Scientist: I want to learn what makes a small helical binder better against an acylphosphatase from Olsenella, a chain that may be one domain of a larger protein. Here are both sequences, target first.
Target: MFCFRRKDTESGDAPESLRRLRLRFRGEVQGVGFRWTSRIVADKTGCTGWVRNDSDGTVAMELQGTNDQISRWFGGLSSSYVRYPIDYRIDEKVEIDPVSDERGFEVRFC
Starting binder: MKKLSIEELKELAEKDIEKASPYFYAALKEAADKGDKEALFEIYSVYILAYLKKYSNDEADKLTEEIHKELGLSDEEQLELFAVLMYAAKLQ

Modelled complex:
């Protein structure tokens, strides 16, 4: 019987088709740990990709996972702010082609 | 090293953030060791927001990571401090 490993310790692929989103976040999102929050939640949910501060004050991201993984990532992000409400919005949310054999979620610097 | 009040930390940070750094770390560690979350959140937010007045967003984000590592924070503790920081930054 073949089983997939849990995403937080896995190096293998998930059985469901991967989706990849290009995202842009605007608001008070730079210099306040947003990229690290994104990575912690991505690692917990099994999403891969990267996140970067851009010079216009926004945060750019590519987020990859199954539908369930991505849904849990957005849920995990939003639950981080229930106690301390913040004001950000998603200016861009576009589906793009998945990346093969991507592992982990990377915080990038300018 | 003399223990500084939050007001003294703010004043020193405005004057010389690099000189203030070891005092912030001492205050953060004491608050964390005592389980004093209110003090921890206030000292943390004051430090990062003061740092942002002088350094880039990338440098401030790296400082958050260094502090979290120094304090040995769990994922949940890190998420909580980031949320507090983002909220504090929203209020200026």
């Amino acid at each position: 019987m073949f089983c997939f490993r849990r995403k937080d310790t896995e190096s293998g692929d998930a059985p469901e088709s991967l989706r990849r989103l290009r995202l842009r976040f605007r608001g008070e999102v730079q210099g306040v740990g947003f990229r690290w929050t994104s990575r912690i939640v991505a690692d917990k949910t099994g999403c891969t990709g990267w996140v970067r501060n851009d010079s216009d004050g926004t945060v750019a991201m590519e987020l990859q996972g199954t539908n369930d993984q991505i849904s849990r990532w957005f849920g995990g992000l939003s639950s981080s702010y229930v106690r301390y409400p913040i004001d950000y919005r998603i200016d861009e949310k576009v589906e793009i082609d998945p990346v093969s054999d991507e592992r982990g979620f990377e915080v990038r610097f300018c | 090293m003399k223990k500084l009040s939050i007001e003294e930390l703010k004043e020193l940070a405005e004057k010389d953030i690099e000189k203030a750094s070891p005092y912030f770390y001492a205050a953060l560690k004491e608050a964390a060791d005592k389980g004093d979350k209110e003090a921890l959140f206030e000292i943390y937010s004051v430090y990062i927001l003061a740092y942002l007045k002088k350094y880039s967003n990338d440098e401030a984000d790296k400082l958050t990571e260094e502090i979290h590592k120094e304090l040995g924070l769990s994922d949940e503790e890190q998420l909580e401090l980031f949320a507090v920081l983002m909220y504090a930054a929203k209020l200026q």
What does the site look like?

Colleague: The binder has 92 residues and uses its helices 3, 4 and 5. On the target, the site combines a loop running from E28 to G33, a helix carrying R35, W36, R39, I40 and K44, and a second patch around Y81, R83, Y84 and P85. So it offers positive charge, exposed loop backbone and greasy or aromatic surface. Every structure and every verdict on binding here is computed; none comes from an experiment.

Scientist: Then I'll call the best design so far the parent, and compare each mutant with it. First, in helix 5: M to A at position 86?

Colleague: This swap is favored by the calculation, and the mutant becomes the parent. The binder's M86 lies against the target's V29, V32, F34, Y81 and I86. The smaller A86 keeps only V32 and I86, while the binder's K90 now reaches the target's E28. Perhaps the long side chain is bulkier than this spot needs.

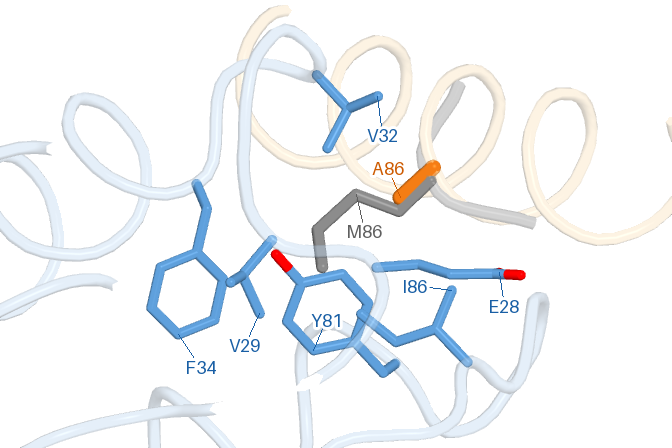
M to A at position 86, with the old side chain in gray, the new one in orange, and target residues including V32, Y81 and I86 in blue. Dashes in these pictures mark polar contacts in a single prediction; a bond that most other predictions lack is treated as absent in the text.

Scientist: Next, a double mutant: D to Q at position 61 in helix 4, with A to F at position 86?

Colleague: Predicted binding is far weaker, so the parent stays. In the parent, D61 forms a salt bridge with the target's R35 and hydrogen bonds to the backbone of G31, V32 and G33. The model finds no dependable placement for the mutant, so there are no new contacts to read. Q has no charge to pair with R35, which may contribute, but F86 arrives at the same time and the two can't be separated.

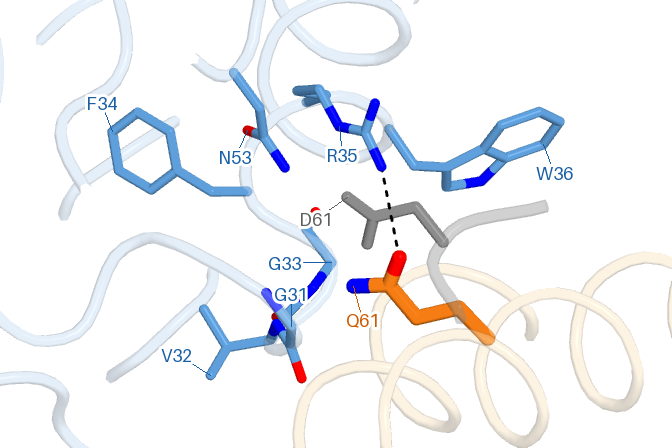
D to Q at position 61, shown with target residues including G31, V32, G33, R35 and N53.

Scientist: Another pair: N to G at position 57 in helix 4, and A to S at position 86?

Colleague: The predicted effect is strongly negative, and neither swap is kept. The binder's N57 hydrogen-bonds to the target's Q30 and rests against G31; G57 has no side chain to do either. That loss could matter, but S86 changes too, and the mutant has no reliable docked structure to show which swap is responsible.

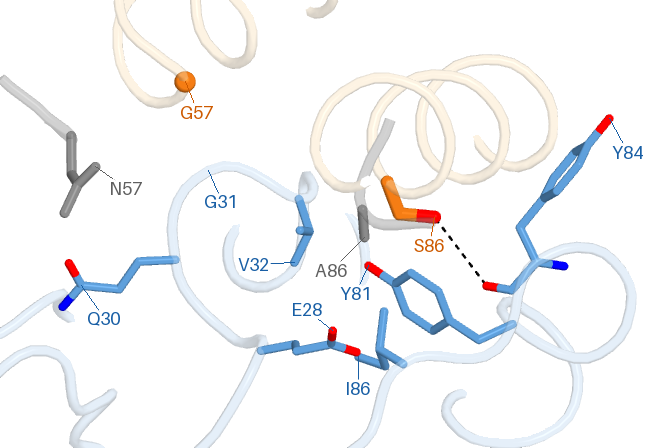
N to G at position 57 and A to S at position 86, shown with target residues including Q30, G31, V32 and I86.

Scientist: Now a single swap in helix 5: F to Y at position 82?

Colleague: It is heavily disfavored by the calculation, so F82 remains. That ring sits against the target's G33 and W36. Y keeps the ring and adds a hydroxyl, and the model no longer settles on a way to dock the binder. My inference is that this greasy contact has no good place for the added polar group.

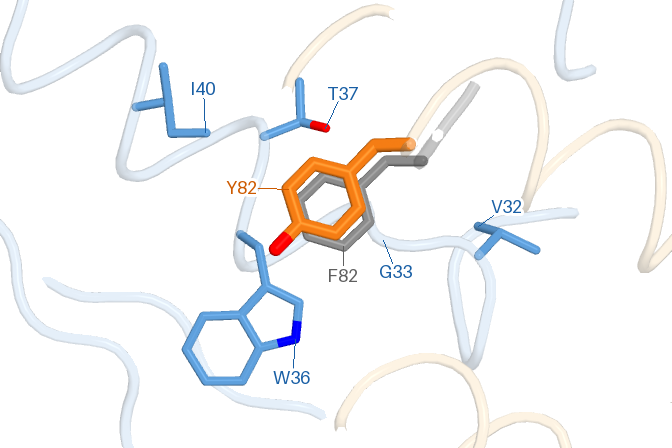
F to Y at position 82, shown with target residues including G33, W36 and T37.

Scientist: In helix 3, L to Y at position 52?

Colleague: Much weaker predicted binding, and the parent is unchanged. Both L52 and Y52 touch the target's G31, so the direct contact survives. Around it, though, the binder's N57 and D61 lose their packing on G31, and D58 loses its hydrogen bond to the target's N53. Some contacts appear elsewhere, including a salt bridge from K90 to the target's E28. The larger Y may push the neighboring helix out of its preferred position.

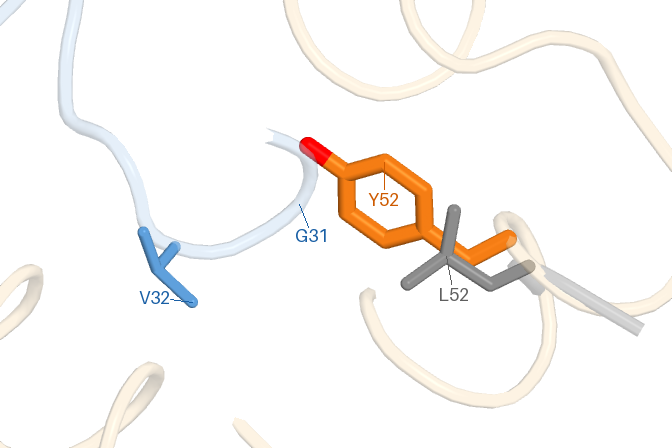
L to Y at position 52, shown with the target's G31 and V32.

Scientist: Back to position 61, this time alone: D to E?

Colleague: The calculation disfavors this one by a wide margin too, and D61 stays. E61 keeps the negative charge, the salt bridge with the target's R35 and hydrogen bonds to the backbone of V32 and G33. It loses the ones to G31's backbone and to N53, and the binder's N57 lets go of Q30. So charge alone doesn't seem to be enough; the extra length of E is probably a poor fit here.

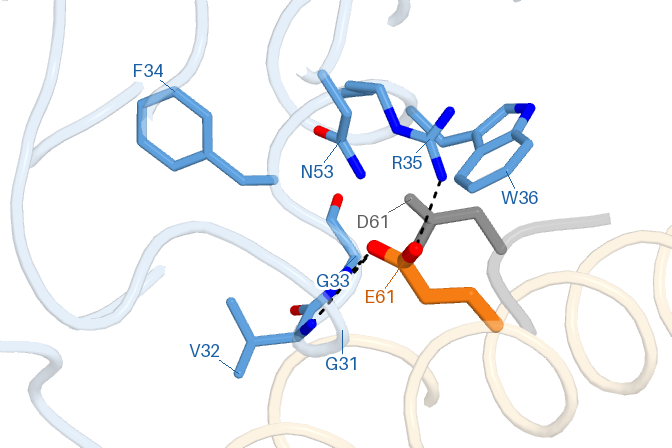
D to E at position 61, shown with target residues including G31, V32, G33, R35 and N53.

Scientist: One turn earlier in that helix, D to S at position 58?

Colleague: Predicted binding drops sharply, and the parent keeps D58. That residue forms a salt bridge with the target's R35, hydrogen-bonds to N53 and lies against F109. S is shorter and uncharged, so it can't make the salt bridge, which is a likely reason. The mutant's own docking is too uncertain to describe.

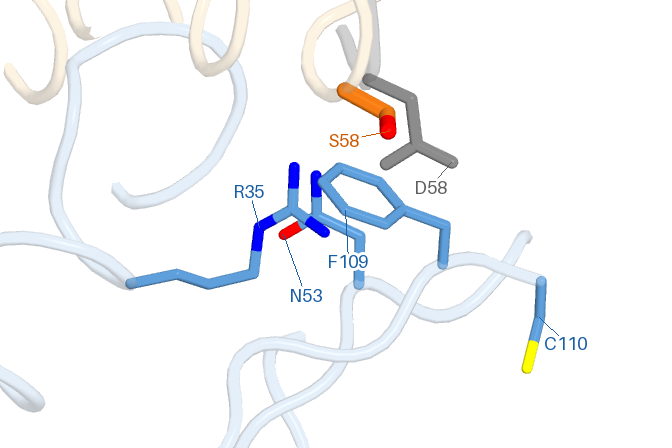
D to S at position 58, laid onto the earlier design's pose, with the target's R35, N53, F109 and C110.

Scientist: Position 82 again: F to K?

Colleague: The predicted effect is strongly negative, and F82 is retained. K swaps the ring that sits on the target's G33 and W36 for a flexible, charged chain, and no trustworthy complex results. As with Y, the likely problem is polarity in a greasy contact. The positively charged R35 and R39 also belong to this target helix, so it is hardly short of positive charge.

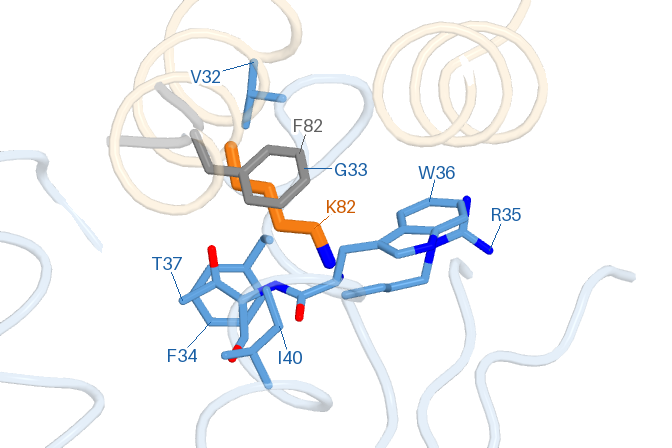
F to K at position 82, laid onto the earlier design's pose, with target residues including G33, W36 and T37.

Scientist: Two neighbors in helix 5: A to N at position 83 and V to M at position 84?

Colleague: This pair is strongly disfavored by the calculation and is dropped. The binder's A83 nestles against the target's Y81 and Y84, and V84 also touches Y84. Both replacements are larger, and N is polar as well, so crowding against the tyrosines is plausible. The model gives no firm pose for the mutant, and nothing here tells the two swaps apart.

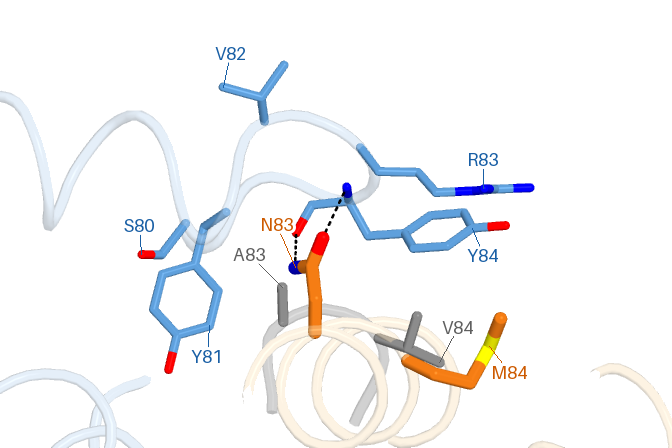
A to N at position 83 and V to M at position 84, shown with target residues including Y81, R83 and Y84.

Scientist: L to W at position 85?

Colleague: Far weaker predicted binding, so the parent holds. L85 packs against the target's V32. W is also greasy but much larger, and the docking becomes unreliable. Size is the likelier culprit, since the nonpolar character is largely kept.

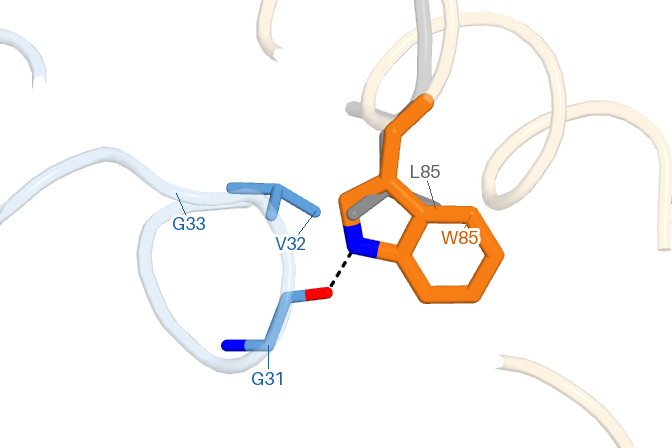
L to W at position 85, shown with the target's G31, V32 and G33.

Scientist: Over in helix 3, F to K at position 41?

Colleague: Predicted binding is far stronger, and this mutant is the new parent, carrying K41 along with A86. The old F41 makes only marginal contact with the target's Y84, whereas K41 hydrogen-bonds to it. K41 also comes close to the target's R83, an unhelpful pairing of like charges, yet the overall verdict is clearly positive. The new hydrogen bond may be part of the reason. Elsewhere, the binder's K90 trades its contact with E28 for a hydrogen bond to the backbone of P85.

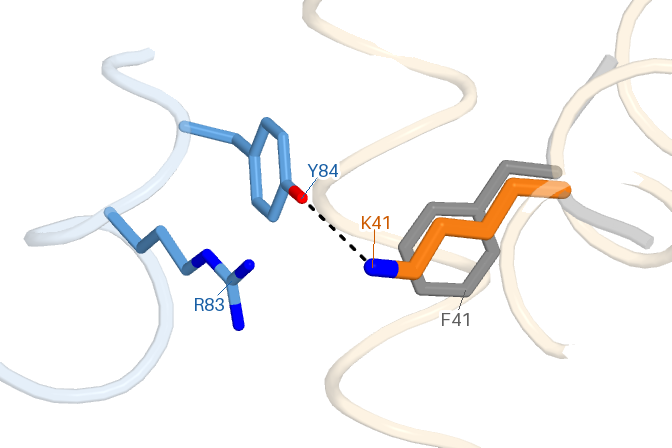
F to K at position 41, shown with the target's R83 and Y84.

Scientist: From that parent, V to L at position 84?

Colleague: The calculation sees essentially no difference, so the parent keeps V84. Both side chains rest on the target's Y84, and both are greasy and of similar size, which probably explains the tie.

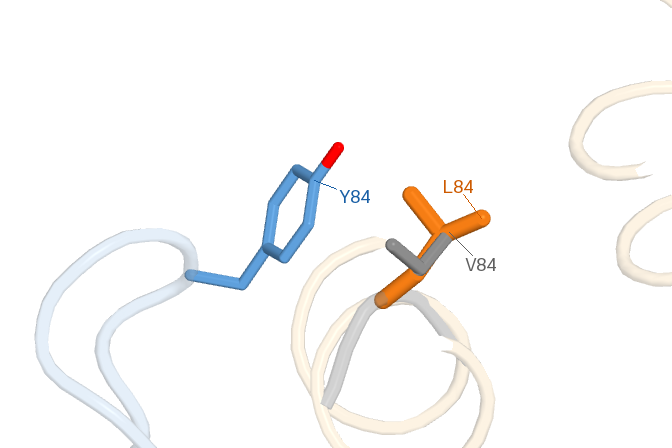
V to L at position 84, shown with the target's Y84.

Scientist: A pair across two helices: K to P at position 62 and E to Q at position 80?

Colleague: The predicted effect is strongly negative, and neither is carried forward. The binder's K62 lies against the target's F109, and E80 forms a salt bridge with R83. Proline tends to disrupt a helix, so P62 is an obvious suspect, but Q80 also gives up its charge. With both changed and no settled pose, the blame can't be assigned.

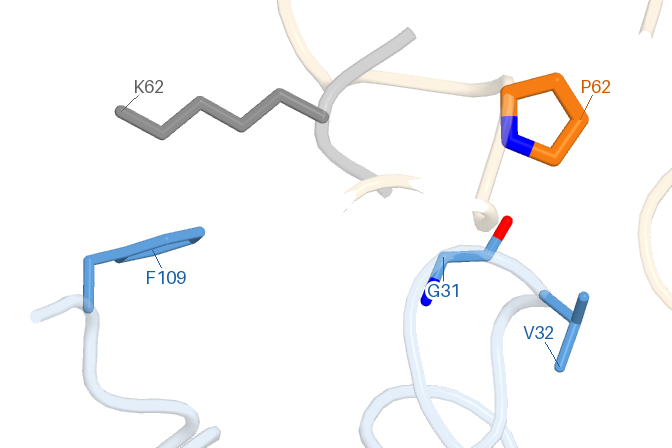
K to P at position 62, laid onto the earlier design's pose, with the target's G31, V32 and F109.

Scientist: In helix 3, I to K at position 48?

Colleague: It is disfavored by a large margin, and I48 stays. The contacts at this position don't explain that: I48 only grazes the target's G31, and K48 has no lasting contact. What changes is the surroundings. The binder's K41 loses its hydrogen bond to the target's Y84, and D61 loses the one to G31's backbone, while D33 gains a salt bridge with R83. The binder seems to sit differently, for reasons the contacts leave open.

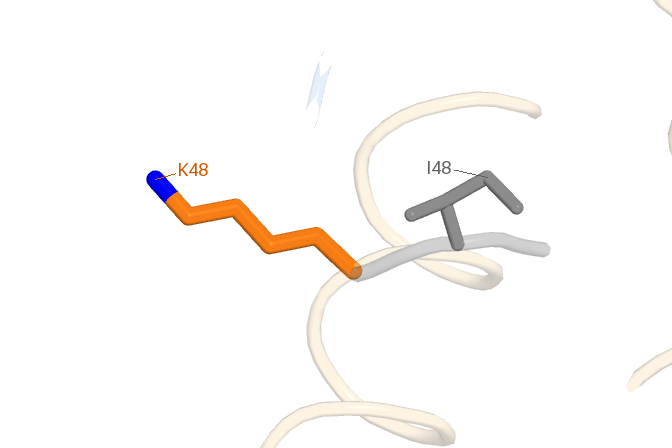
I to K at position 48, with the old binder laid onto the new pose and no target residue close enough to be drawn.

Scientist: Another pair: D to Q at position 58 and K to L at position 90?

Colleague: Predicted binding is much weaker, and the parent stands. D58 has its salt bridge with the target's R35, and K90 hydrogen-bonds to the backbone of P85 and lies along D87. Q58 can't form that salt bridge, which fits the result for S at the same position. L90 gives up a charge as well, and its share is unknown, because the model can't place this mutant securely.

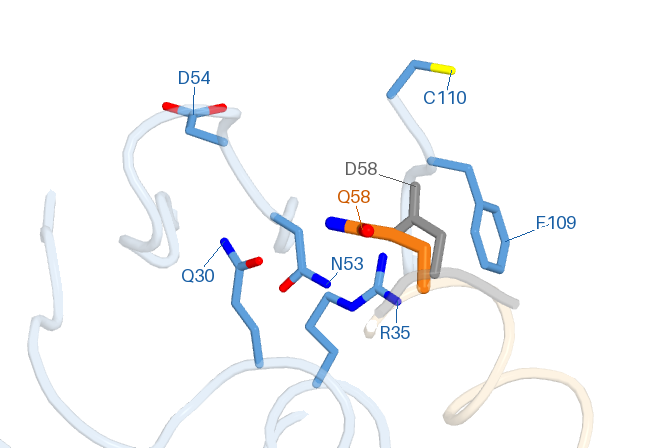
D to Q at position 58 and K to L at position 90, laid onto the earlier design's pose, with target residues including R35, N53 and F109.

Scientist: S to V at position 45, together with Q to S at position 78?

Colleague: This pair is favored by the calculation, and both swaps enter the parent. Position 45 has no steady contact with the target before or after. At position 78, Q packs on the target's I40 and the shorter S just grazes it. Elsewhere, the binder's A60 now touches G31, while D61 no longer packs on W36. These contacts don't really explain the gain, and neither swap can claim it alone.

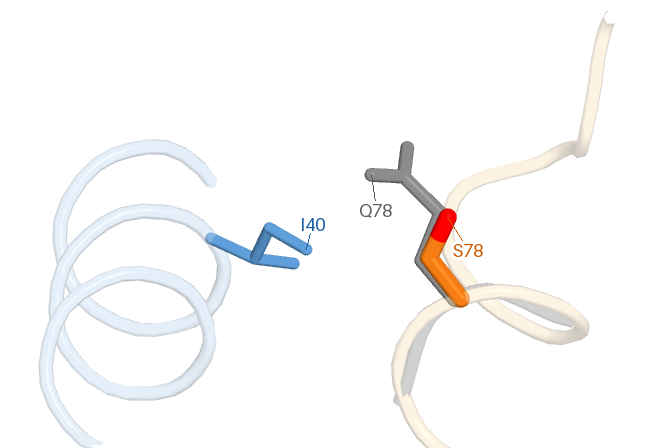
Q to S at position 78, shown with the target's I40.

Scientist: And in helix 4, K to T at position 62 with T to I at position 64?

Colleague: The predicted change is negligible, so the parent is kept. T62 has a fainter contact with the target's F109 than K62 does. T64 hydrogen-bonds to W36, and I64 replaces that with greasy packing on V32 and W36. One kind of contact may simply offset the other.

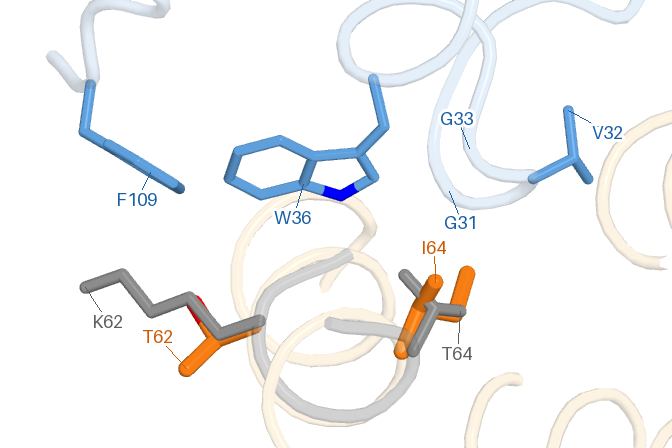
K to T at position 62 and T to I at position 64, shown with target residues including V32, W36 and F109.

Scientist: So which design is the overall best?

Colleague: The parent with four swaps: M to A at position 86, F to K at position 41, S to V at position 45 and Q to S at position 78. Its predicted binding is far stronger than the starting design's, and the model is confident of its interface.
Best design: MKKLSIEELKELAEKDIEKASPYFYAALKEAADKGDKEALKEIYVVYILAYLKKYSNDEADKLTEEIHKELGLSDEESLELFAVLAYAAKLQ

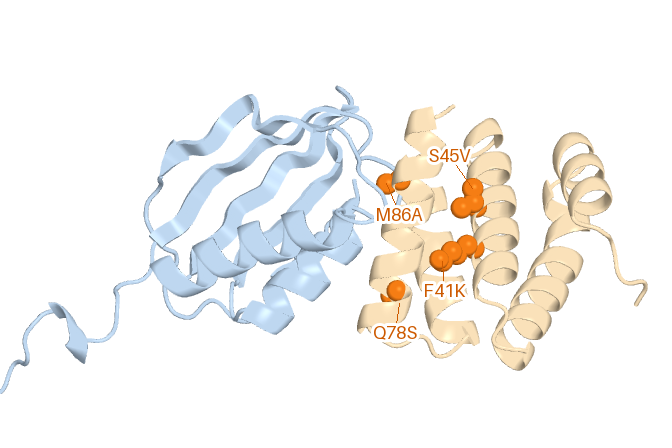
The whole final complex, with the target in pale blue, the binder in pale orange, and the side chains that differ from the start as orange spheres.

Scientist: What does this target want from a binder, then?

Colleague: The predictions favor short acids on helix 4. D61 meets the target's R35 and the loop backbone from G31 to G33, and even E is a poor substitute. D58 serves R35 and N53, and S fails there; Q fails too, though alongside another swap. E65, E76 and E80 pair with the target's R39, K44 and R83, so negative charge looks sensible there, but none of them is tested alone.

On helix 5, position 82 wants a plain greasy ring against G33 and W36, with no hydroxyl or charge. Position 85 wants L rather than a bulky W. Position 84 accepts V or L. Position 86 does better with A than with M, while F and S appear only in losing pairs, so their own effects are unclear.

On helix 3, K41 suits the edge near Y84, and L52 and I48 are best left alone. N57, A83 and K90 look worth keeping, though each is tested only in company. Positions 62 and 64 tolerate T and I together, but P at 62 is a risk. Above all, avoid extra bulk or polarity in the close greasy contacts, and don't give up the acids that face R35.